# Mutating an antibody against a Sel1 repeat-containing protein

A tyrosine sits among acidic side chains on a helix of this target, a Sel1 repeat-containing protein from Flavobacteriales. That helix and its neighbors form the site for an antibody Fv. All structures and binding effects described here are predicted by computation, not measured in a laboratory.

Target sequence: MINKNYWLLFLVLFCSCKNNKKNIKTNNDTVKAQSQSNILDSAKTITNSPSTSDYKLLSKKALNGNEDAYDELFYIFMDSNKMERTDSLMIYAKVMAEKFNYKKAYLDYFKALCEKYDIEANYPYYNIVDISKMPEDSKKAATKWLNKMLEKKIITKEQFDSIKK

Starting antibody: VH: QVQLKQSGPGLVQPSQSLSITCTVSGFSLTEYAVHWVRQSPGKGLEWLGVISSAGSTKYNTPFTSRLSINKDNSKSQVFFKMNSLQSNDTAIYYCARSILAGASYLDYWGQGTLVTVSA VL: DILLTQSPVILSVSPGERVSFSCRASQSVRQYLHWYQQRTNGSPRLLIKYATKLMDGIPSRFSGSGSGTDFTLSINSVESEDIADYYCQQGSGSPLTFGAGTKLELK

Backbone model:
């Protein structure tokens, strides 16, 4: 309730620079656009956005195999825009899966890849997943990833076969 | 092995200060944050504050005027100090670890320190 | 402050029964809801993070579900060592807040 003029993290755009709108508008048009973008002033956006130093610490730990740091990054990205939920998450998920054998990260990578191409993937319902709609190069990459998941027994043969390719 | 060990129980006179030392092992205070939480019959579990890996602090609003959290990274120690105790400050005080000061959960807890403020 | 309301206050069950613990938040905490077990004379022990992620070393009979405002901790077959108090905690907003707890006891 106290945060009437605040910033609380991305999902809405509201101006925190309320004073002197006319006099500031010319100077602030560029700043206002950046402020509104940053301010996507949702209590949730600011509450869930880590500081730059916290992000760097999490990134370093996740890239070195710390599963708890990866899980924290996962939820930070899930609360963010599509690029963060897909491309950014996939960077960390790939490292955690392939280098550190974190089973959750295999599943996270595949789900993010599906979202990148607007394909619904909602575990454990593998039969709704249809990657036949992916561009050919991406479908090859997705199929290769699915084969890795099958080989590591992260998914069953039945689950693998239920995914339309 | 992650451990947080707290200094022993205290009997405190009204209006005096409470000091608790939390000694950590199995992780570095430069990479993890430490929180303080107390547990009392009247208020249950109540978050008091946190010191970040970088040494920044944040305190729960009712305690900002009388709570101080400090640390010594080289000794692996976190220091909790609260002034002006009254009888309703009688509680078990815990230190607990999180991956970030702003992180959402507390994964390892100290054994607790029973603090009794005499009437 | 975000209020967490746990219900019921006490759960009385026989071994082998399934039980569910409810936690309701006064506003959305999305997935930032965590569950702790506290045995008599013990410290809180993290069971589940982010509503559903079971911590290492916690028996698979424990599970969590929910998002937003309504959350459930479940034990699918209660064992005697599960006798404890159970607390939910939100980490979506500052300050961190806890529910008042649900006591699990044997009949």
């Amino acid at each position: 309730m106290i945060n009437k003029n605040y910033w609380l993290l991305f999902l809405v755009l509201f101006c925190s620079c309320k004073n002197n709108k006319k006099n500031i508008k010319t100077n602030n048009d560029t700043v206002k656009a950046q402020s509104q973008s940053n301010i996507l002033d949702s209590a949730k956006t600011i509450t869930n956005s880590p500081s730059t130093s916290d992000y760097k610490l999490l990134s370093k730990k996740a890239l070195n195999g710390n599963e708890d740091a990866y899980d924290e990054l996962f939820y930070i990205f899930m609360d963010s825009n599509k690029m963060e939920r897909t491309d950014s998450l996939m960077i960390y998920a790939k490292v955690m899966a392939e280098k550190f054998n974190y089973k959750k990260a295999y599943l996270d990578y595949f789900k993010a890849l599906c979202e990148k191409y607007d394909i619904e993937a909602n575990y454990p319902y593998y039969n709704i997943v249809d990657i036949s709609k992916m561009p050919e190069d991406s479908k090859k990459a997705a199929t290769k990833w699915l084969n890795k998941m099958l080989e590591k027994k992260i998914i069953t043969k039945e689950q693998f076969d239920s995914i339309k390719k | 092995q992650v451990q947080l060990k707290q200094s022993g129980p205290g009997l405190v006179q009204p209006s005096q200060s409470l000091s608790i030392t939390c000694t950590v092992s199995g992780f570095s205070l430069t990479e993890y944050a430490v929180h303080w939480v107390r547990q009392s019959p009247g208020k249950g579990l109540e978050w008091l504050g946190v010191i970040s890996s970088a040494g920044s602090t944040k305190y729960n609003t009712p305690f900002t005027s009388r709570l101080s959290i400090n640390k010594d990274n080289s000794k692996s120690q976190v220091f909790f100090k609260m002034n002006s105790l009254q009888s309703n400050d009688t509680a078990i005080y815990y230190c607990a670890r999180s991956i970030l000061a702003g992180a959402s959960y507390l994964d390892y807890w100290g054994q607790g320190t029973l603090v009794t403020v005499s009437a | 402050d975000i209020l967490l309301t746990q219900s019921p206050v006490i759960l009385s069950v026989s071994p082998g029964e399934r039980v569910s613990f409810s936690c309701r938040a006064s506003q959305s905490v999305r997935q930032y809801l965590h569950w702790y077990q506290q045995r008599t004379n013990g410290s809180p022990r993290l069971l589940i993070k982010y509503a559903t992620k079971l911590m290492d070393g916690i028996p698979s009979r424990f599970s969590g579900s929910g998002s937003g405002t309504d959350f459930t901790l479940s034990i699918n077959s209660v064992e005697s060592e599960d006798i404890a108090d159970y607390y939910c905690q939100q980490g979506s907003g500052s300050p961190l807040t806890f529910g008042a707890g649900t006591k699990l006891e044997l009949k």

Numbering runs sequentially along each chain. Antibody residues are marked heavy-chain or light-chain; all others belong to the target. Each design is built from and compared with the working design, the best so far.

## Heavy-chain Y105N and light-chain Y32S

What happens when these tyrosines in CDR-H3 and CDR-L1 become small polar residues?

Predicted binding is about the same, and neither mutation is kept. Heavy-chain Y105 only grazes the target, but light-chain Y32 touches N48, Y75 and D79, and serine loses all of this. As the antibody repositions, heavy-chain Y32 and R97 engage D68, which may compensate.

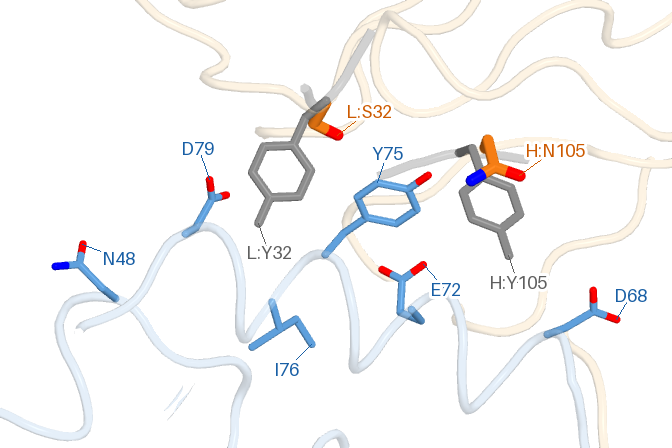
Light-chain Y32S and heavy-chain Y105N with target N48, E72, Y75 and D79, showing old side chains in gray, new ones in orange and the target in blue. The close-ups each come from a single predicted structure, whose polar contacts are dashed; a bond that most other predictions lack is treated as absent in the text.

## Light-chain R30D

How does reversing this CDR-L1 charge affect the design?

Computed binding goes down, so arginine stays. Its salt bridge with target D79 gives way to two neighboring negative charges, which probably repel. Light-chain Y32 also loses touch with N48.

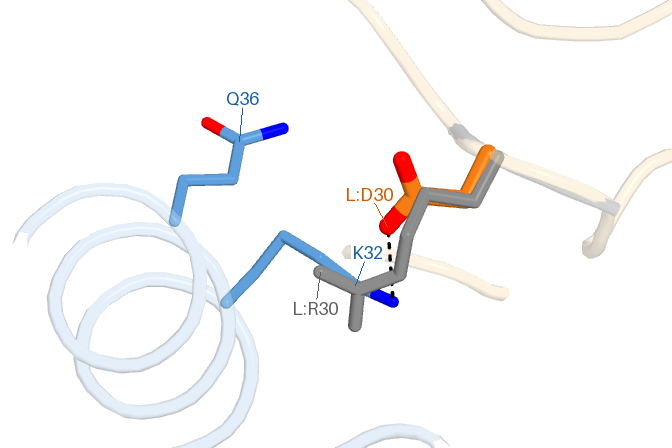
Light-chain R30D with target K32 and Q36, the old antibody laid onto the new pose.

## Light-chain Y50I

What does isoleucine do in place of this CDR-L2 tyrosine?

The mutation is strongly disfavored by the calculation and is dropped. Tyrosine hydrogen-bonds to target E72 and rests against Y75, while isoleucine has neither a hydroxyl nor a ring. The new complex is too uncertain for its contacts to be read.

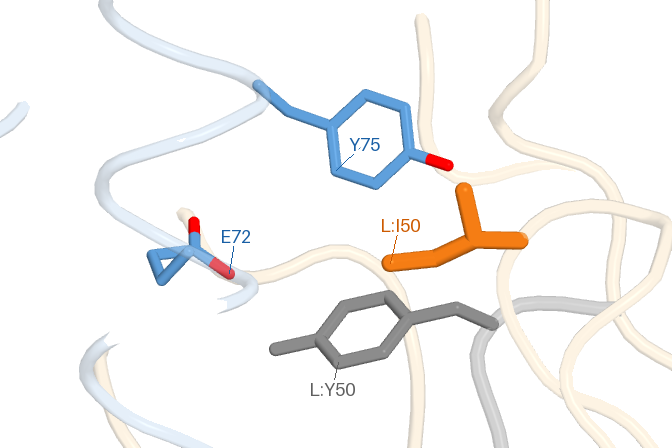
Light-chain Y50I with target E72 and Y75.

## Heavy-chain L100A

What follows from trimming this CDR-H3 leucine to alanine?

Predicted binding is stronger, and this becomes the working design. Alanine keeps leucine's contacts with target D54 and L58 but gives up E72. The backbones of heavy-chain A101 and G102 now hydrogen-bond to D54, suggesting that the smaller side chain lets the loop settle more favorably.

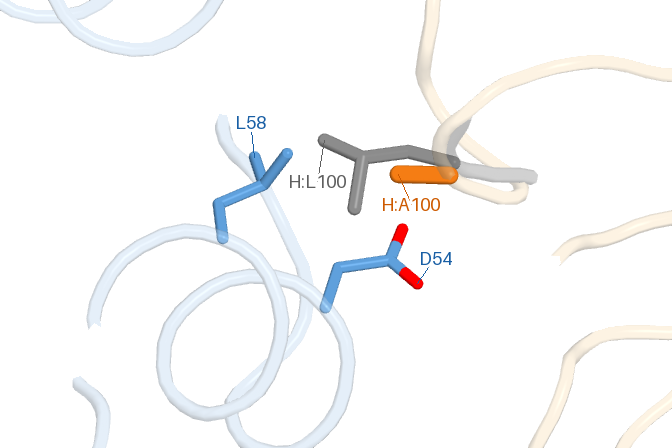
Heavy-chain L100A with target D54 and L58, the old antibody laid onto the new pose.

## Heavy-chain A100V and A103S

How does CDR-H3 respond to one added branch and one added hydroxyl?

The predicted effect is positive, and both mutations enter the working design. Valine adds target L57 to its contacts with D54 and L58. Serine hydrogen-bonds to E72, which alanine only brushes, while light-chain Y50 loses its own bond to E72. Nonpolar packing and the new hydrogen bond are both plausible contributors, and their shares cannot be separated.

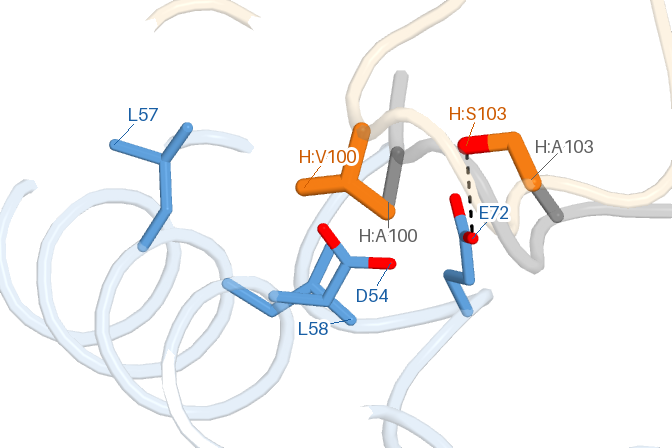
Heavy-chain A100V and A103S with target D54, L57, L58 and E72.

## Heavy-chain A101V

What does valine do at the next position in CDR-H3?

Computed binding goes down sharply, and alanine stays. Both side chains make only marginal contact with target D54, so the contacts do not explain the size of the loss. The antibody moves, bringing heavy-chain D107 near the like-charged D68, and the branched residue may suit the loop's shape poorly.

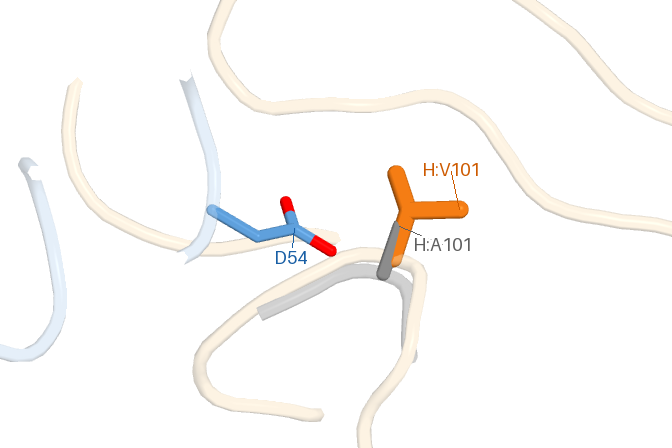
Heavy-chain A101V with target D54.

## Heavy-chain G102R and light-chain S94M

What comes of placing long side chains in CDR-H3 and CDR-L3?

Predicted binding is much weaker, so the pair is discarded. Arginine touches target P50 and hydrogen-bonds to the S49 backbone, but glycine's backbone bond to D54 is gone. Methionine just reaches I46, where serine has no lasting contact. Losing glycine's flexibility may be the cost, though neither mutation is tested alone.

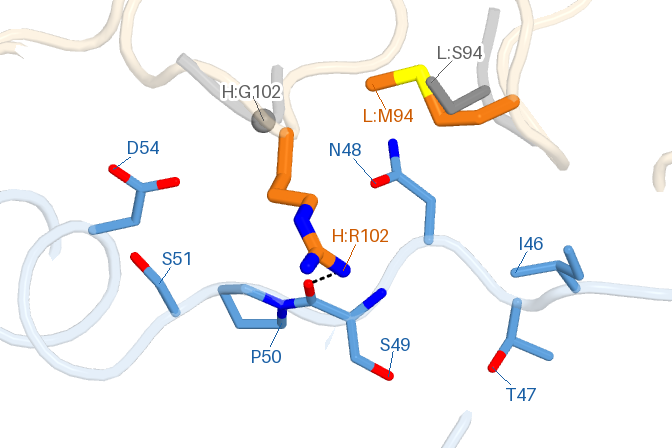
Heavy-chain G102R and light-chain S94M with target I46, S49, P50 and D54.

## Heavy-chain V100I

What does one more carbon do at this CDR-H3 position?

The predicted effect is neutral, and valine stays. Isoleucine keeps target D54 and L58 but loses L57, and heavy-chain G102 loses its bond to D54. Possibly in exchange, heavy-chain I99 regains A69 and E72, and heavy-chain E31 trades its backbone bond to K61 for a salt bridge.

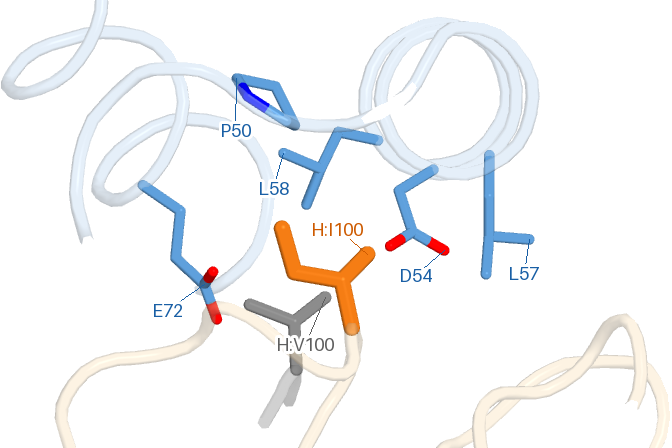
Heavy-chain V100I with target D54, L57, L58 and E72.

## Light-chain K53M

How does the design fare with methionine replacing this CDR-L2 lysine?

The mutation is favored by the calculation and joins the working design. Lysine's salt bridge to target D71 and hydrogen bond to Y102 give way to methionine lying against D71 and K104. Light-chain K49 also regains close packing with D71. A neutral chain may fit better here because it avoids a positive charge near K104 and costs less to remove from water.

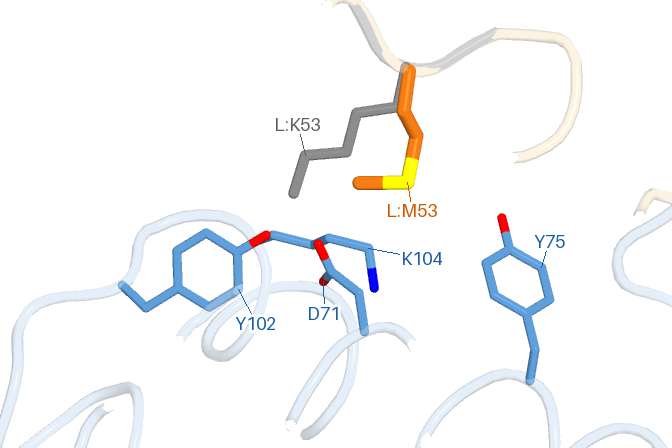
Light-chain K53M with target D71, Y102 and K104, the old antibody laid onto the new pose.

## Light-chain Q31N and L96M

What do these conservative mutations in CDR-L1 and CDR-L3 change?

Computed binding holds roughly level, and neither is kept. Asparagine rests against target Y75 as glutamine does, and neither leucine nor methionine makes lasting contact with the target.

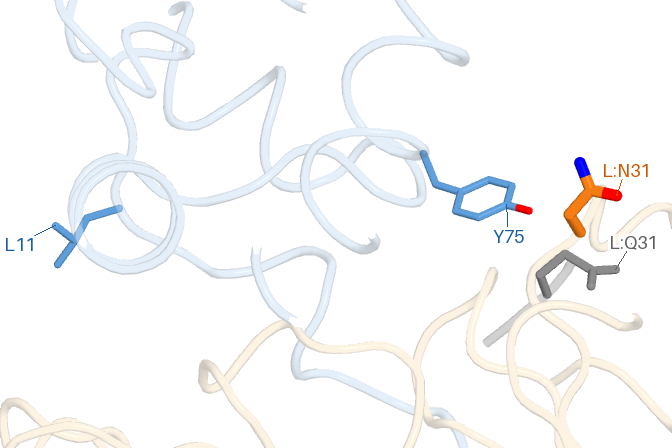
Light-chain Q31N with target L11 and Y75.

## Light-chain Y50R

How does arginine compare with tyrosine at this CDR-L2 position?

The predicted effect is strongly negative, so tyrosine stays. In the working design its ring lies against target E72 and Y75. Arginine keeps Y75 and forms a salt bridge with E72, but light-chain Y32 loses a hydrogen bond to the Y75 backbone and light-chain K49 loses its packing with D71. Ring shape appears to matter more than complementary charge.

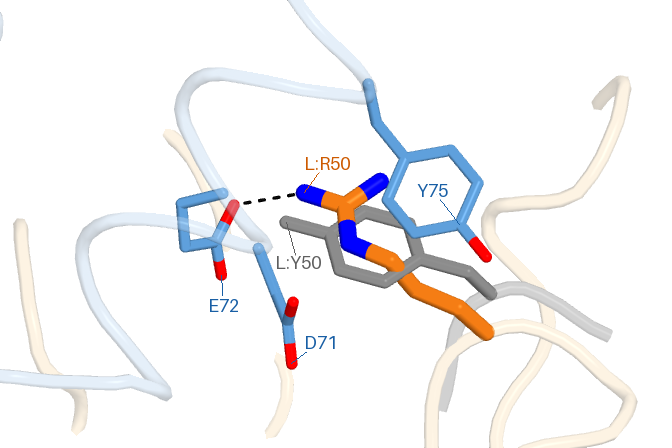
Light-chain Y50R with target D71, E72 and Y75.

## Heavy-chain Y32P and light-chain R30K

What results from proline in CDR-H1 together with lysine in CDR-L1?

Predicted binding is essentially unchanged, and the working design stands. Proline gives up tyrosine's faint contacts with target K61 and N66. Lysine forms a salt bridge with D79, which arginine by now only grazes. Both positions seem peripheral.

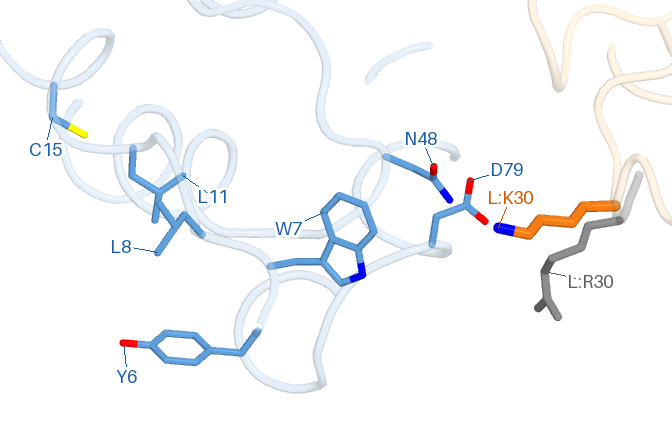
Light-chain R30K with target L11, N48 and D79.

## Light-chain R30K and Y50L

What if the same lysine is paired with leucine in CDR-L2?

The calculation strongly disfavors the pair, and it is dropped. Lysine again pairs with target D79, while leucine keeps tyrosine's contact with Y75 but loses E72. Since lysine is tolerated in the previous design, the missing ring is the likelier cause.

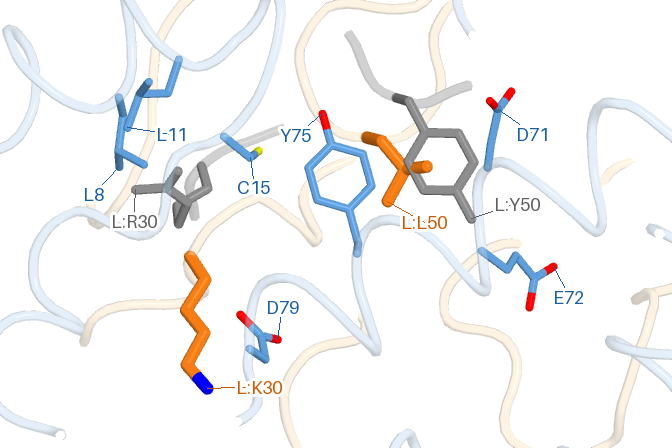
Light-chain R30K and Y50L with target E72, Y75 and D79.

## Heavy-chain V100L and light-chain R30T

What happens when leucine returns to CDR-H3 and threonine enters CDR-L1?

Computed binding falls steeply, and neither mutation is kept. Leucine touches target D54 and L58, but valine's contact with L57 and the heavy-chain G102 bond to D54 disappear. Threonine loses arginine's slight contact with D79. Isoleucine shows the same heavy-chain losses without a predicted penalty, so leucine's particular shape or the lost light-chain charge may be responsible.

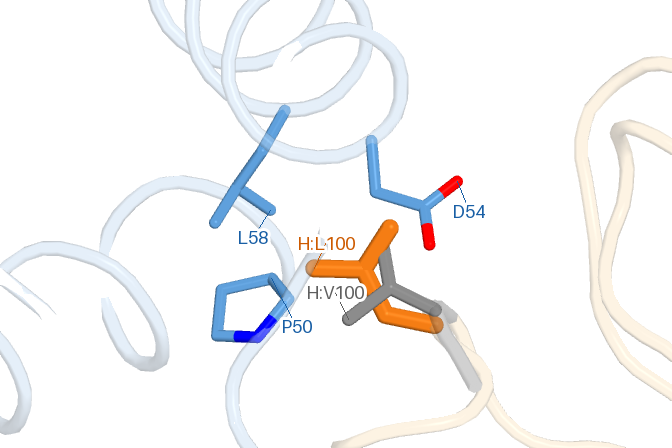
Heavy-chain V100L with target P50, D54 and L58, the old antibody laid onto the new pose.

## Light-chain R30K

What does this CDR-L1 lysine do by itself?

The calculation shows no clear preference, so arginine stays. A glancing contact with target D79 becomes a salt bridge, perhaps too exposed to water to add much. This also points to light-chain Y50L as the source of the loss when the two are combined.

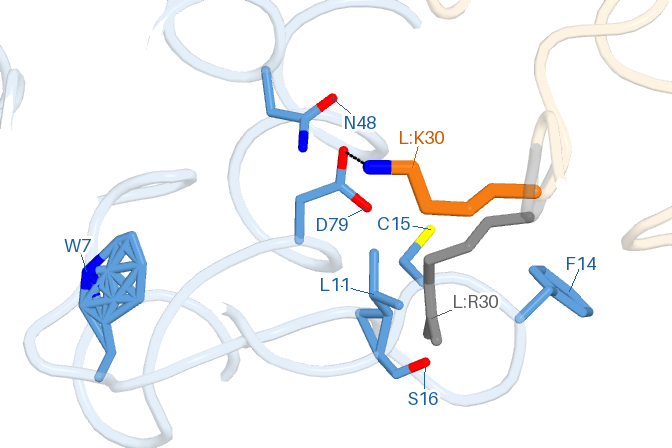
Light-chain R30K with target L11, N48 and D79.

## Light-chain Y50H

How does a smaller aromatic ring perform in CDR-L2?

Predicted binding is weaker, and tyrosine stays. Histidine holds on to target Y75 but loses E72. The penalty is milder than with isoleucine, leucine or arginine, suggesting that a flat ring supplies part of what this position needs.

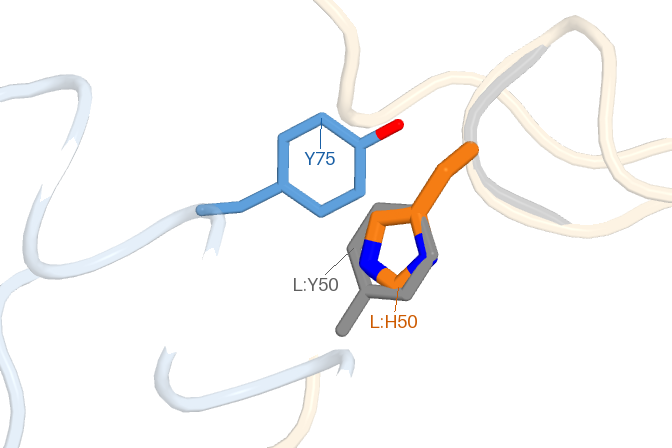
Light-chain Y50H with target Y75, the old antibody laid onto the new pose.

## The overall best design

The best design carries heavy-chain L100V and A103S and light-chain K53M relative to the start. Its predicted binding is much stronger than the starting antibody's, and its interface is modelled with confidence.

Final antibody: VH: QVQLKQSGPGLVQPSQSLSITCTVSGFSLTEYAVHWVRQSPGKGLEWLGVISSAGSTKYNTPFTSRLSINKDNSKSQVFFKMNSLQSNDTAIYYCARSIVAGSSYLDYWGQGTLVTVSA VL: DILLTQSPVILSVSPGERVSFSCRASQSVRQYLHWYQQRTNGSPRLLIKYATMLMDGIPSRFSGSGSGTDFTLSINSVESEDIADYYCQQGSGSPLTFGAGTKLELK

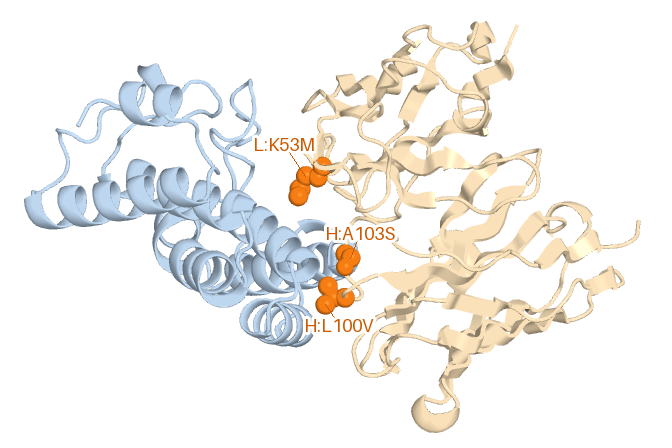
The whole final complex, with the target in pale blue, the antibody in pale orange and side chains that differ from the start as orange spheres.

## What this target wants from a binder

On the heavy chain, the predictions favor a compact CDR-H3. Heavy-chain I99 lies against target K61, D68, A69 and E72. Heavy-chain position 100 suits valine against D54, L57 and L58, with isoleucine tolerated and leucine less favored. The best design has small residues next: heavy-chain A101, G102 with its backbone bond to D54, and S103 with its hydrogen bond to E72. Designs that enlarge heavy-chain position 101 or 102 are strongly disfavored.

On the light chain, the predictions favor tyrosine at position 50, spanning target E72 and Y75, over every replacement tried. Light-chain Q31 and Y32 also meet Y75, though designs that replace them can break even. Light-chain K49 pairs with D68 and D71, while light-chain position 53 does better with neutral methionine against D71 and K104. Near D79, light-chain position 30 accepts arginine or lysine, and aspartate is best avoided. Although the site is acidic, the predictions reward a close fit more consistently than an extra salt bridge.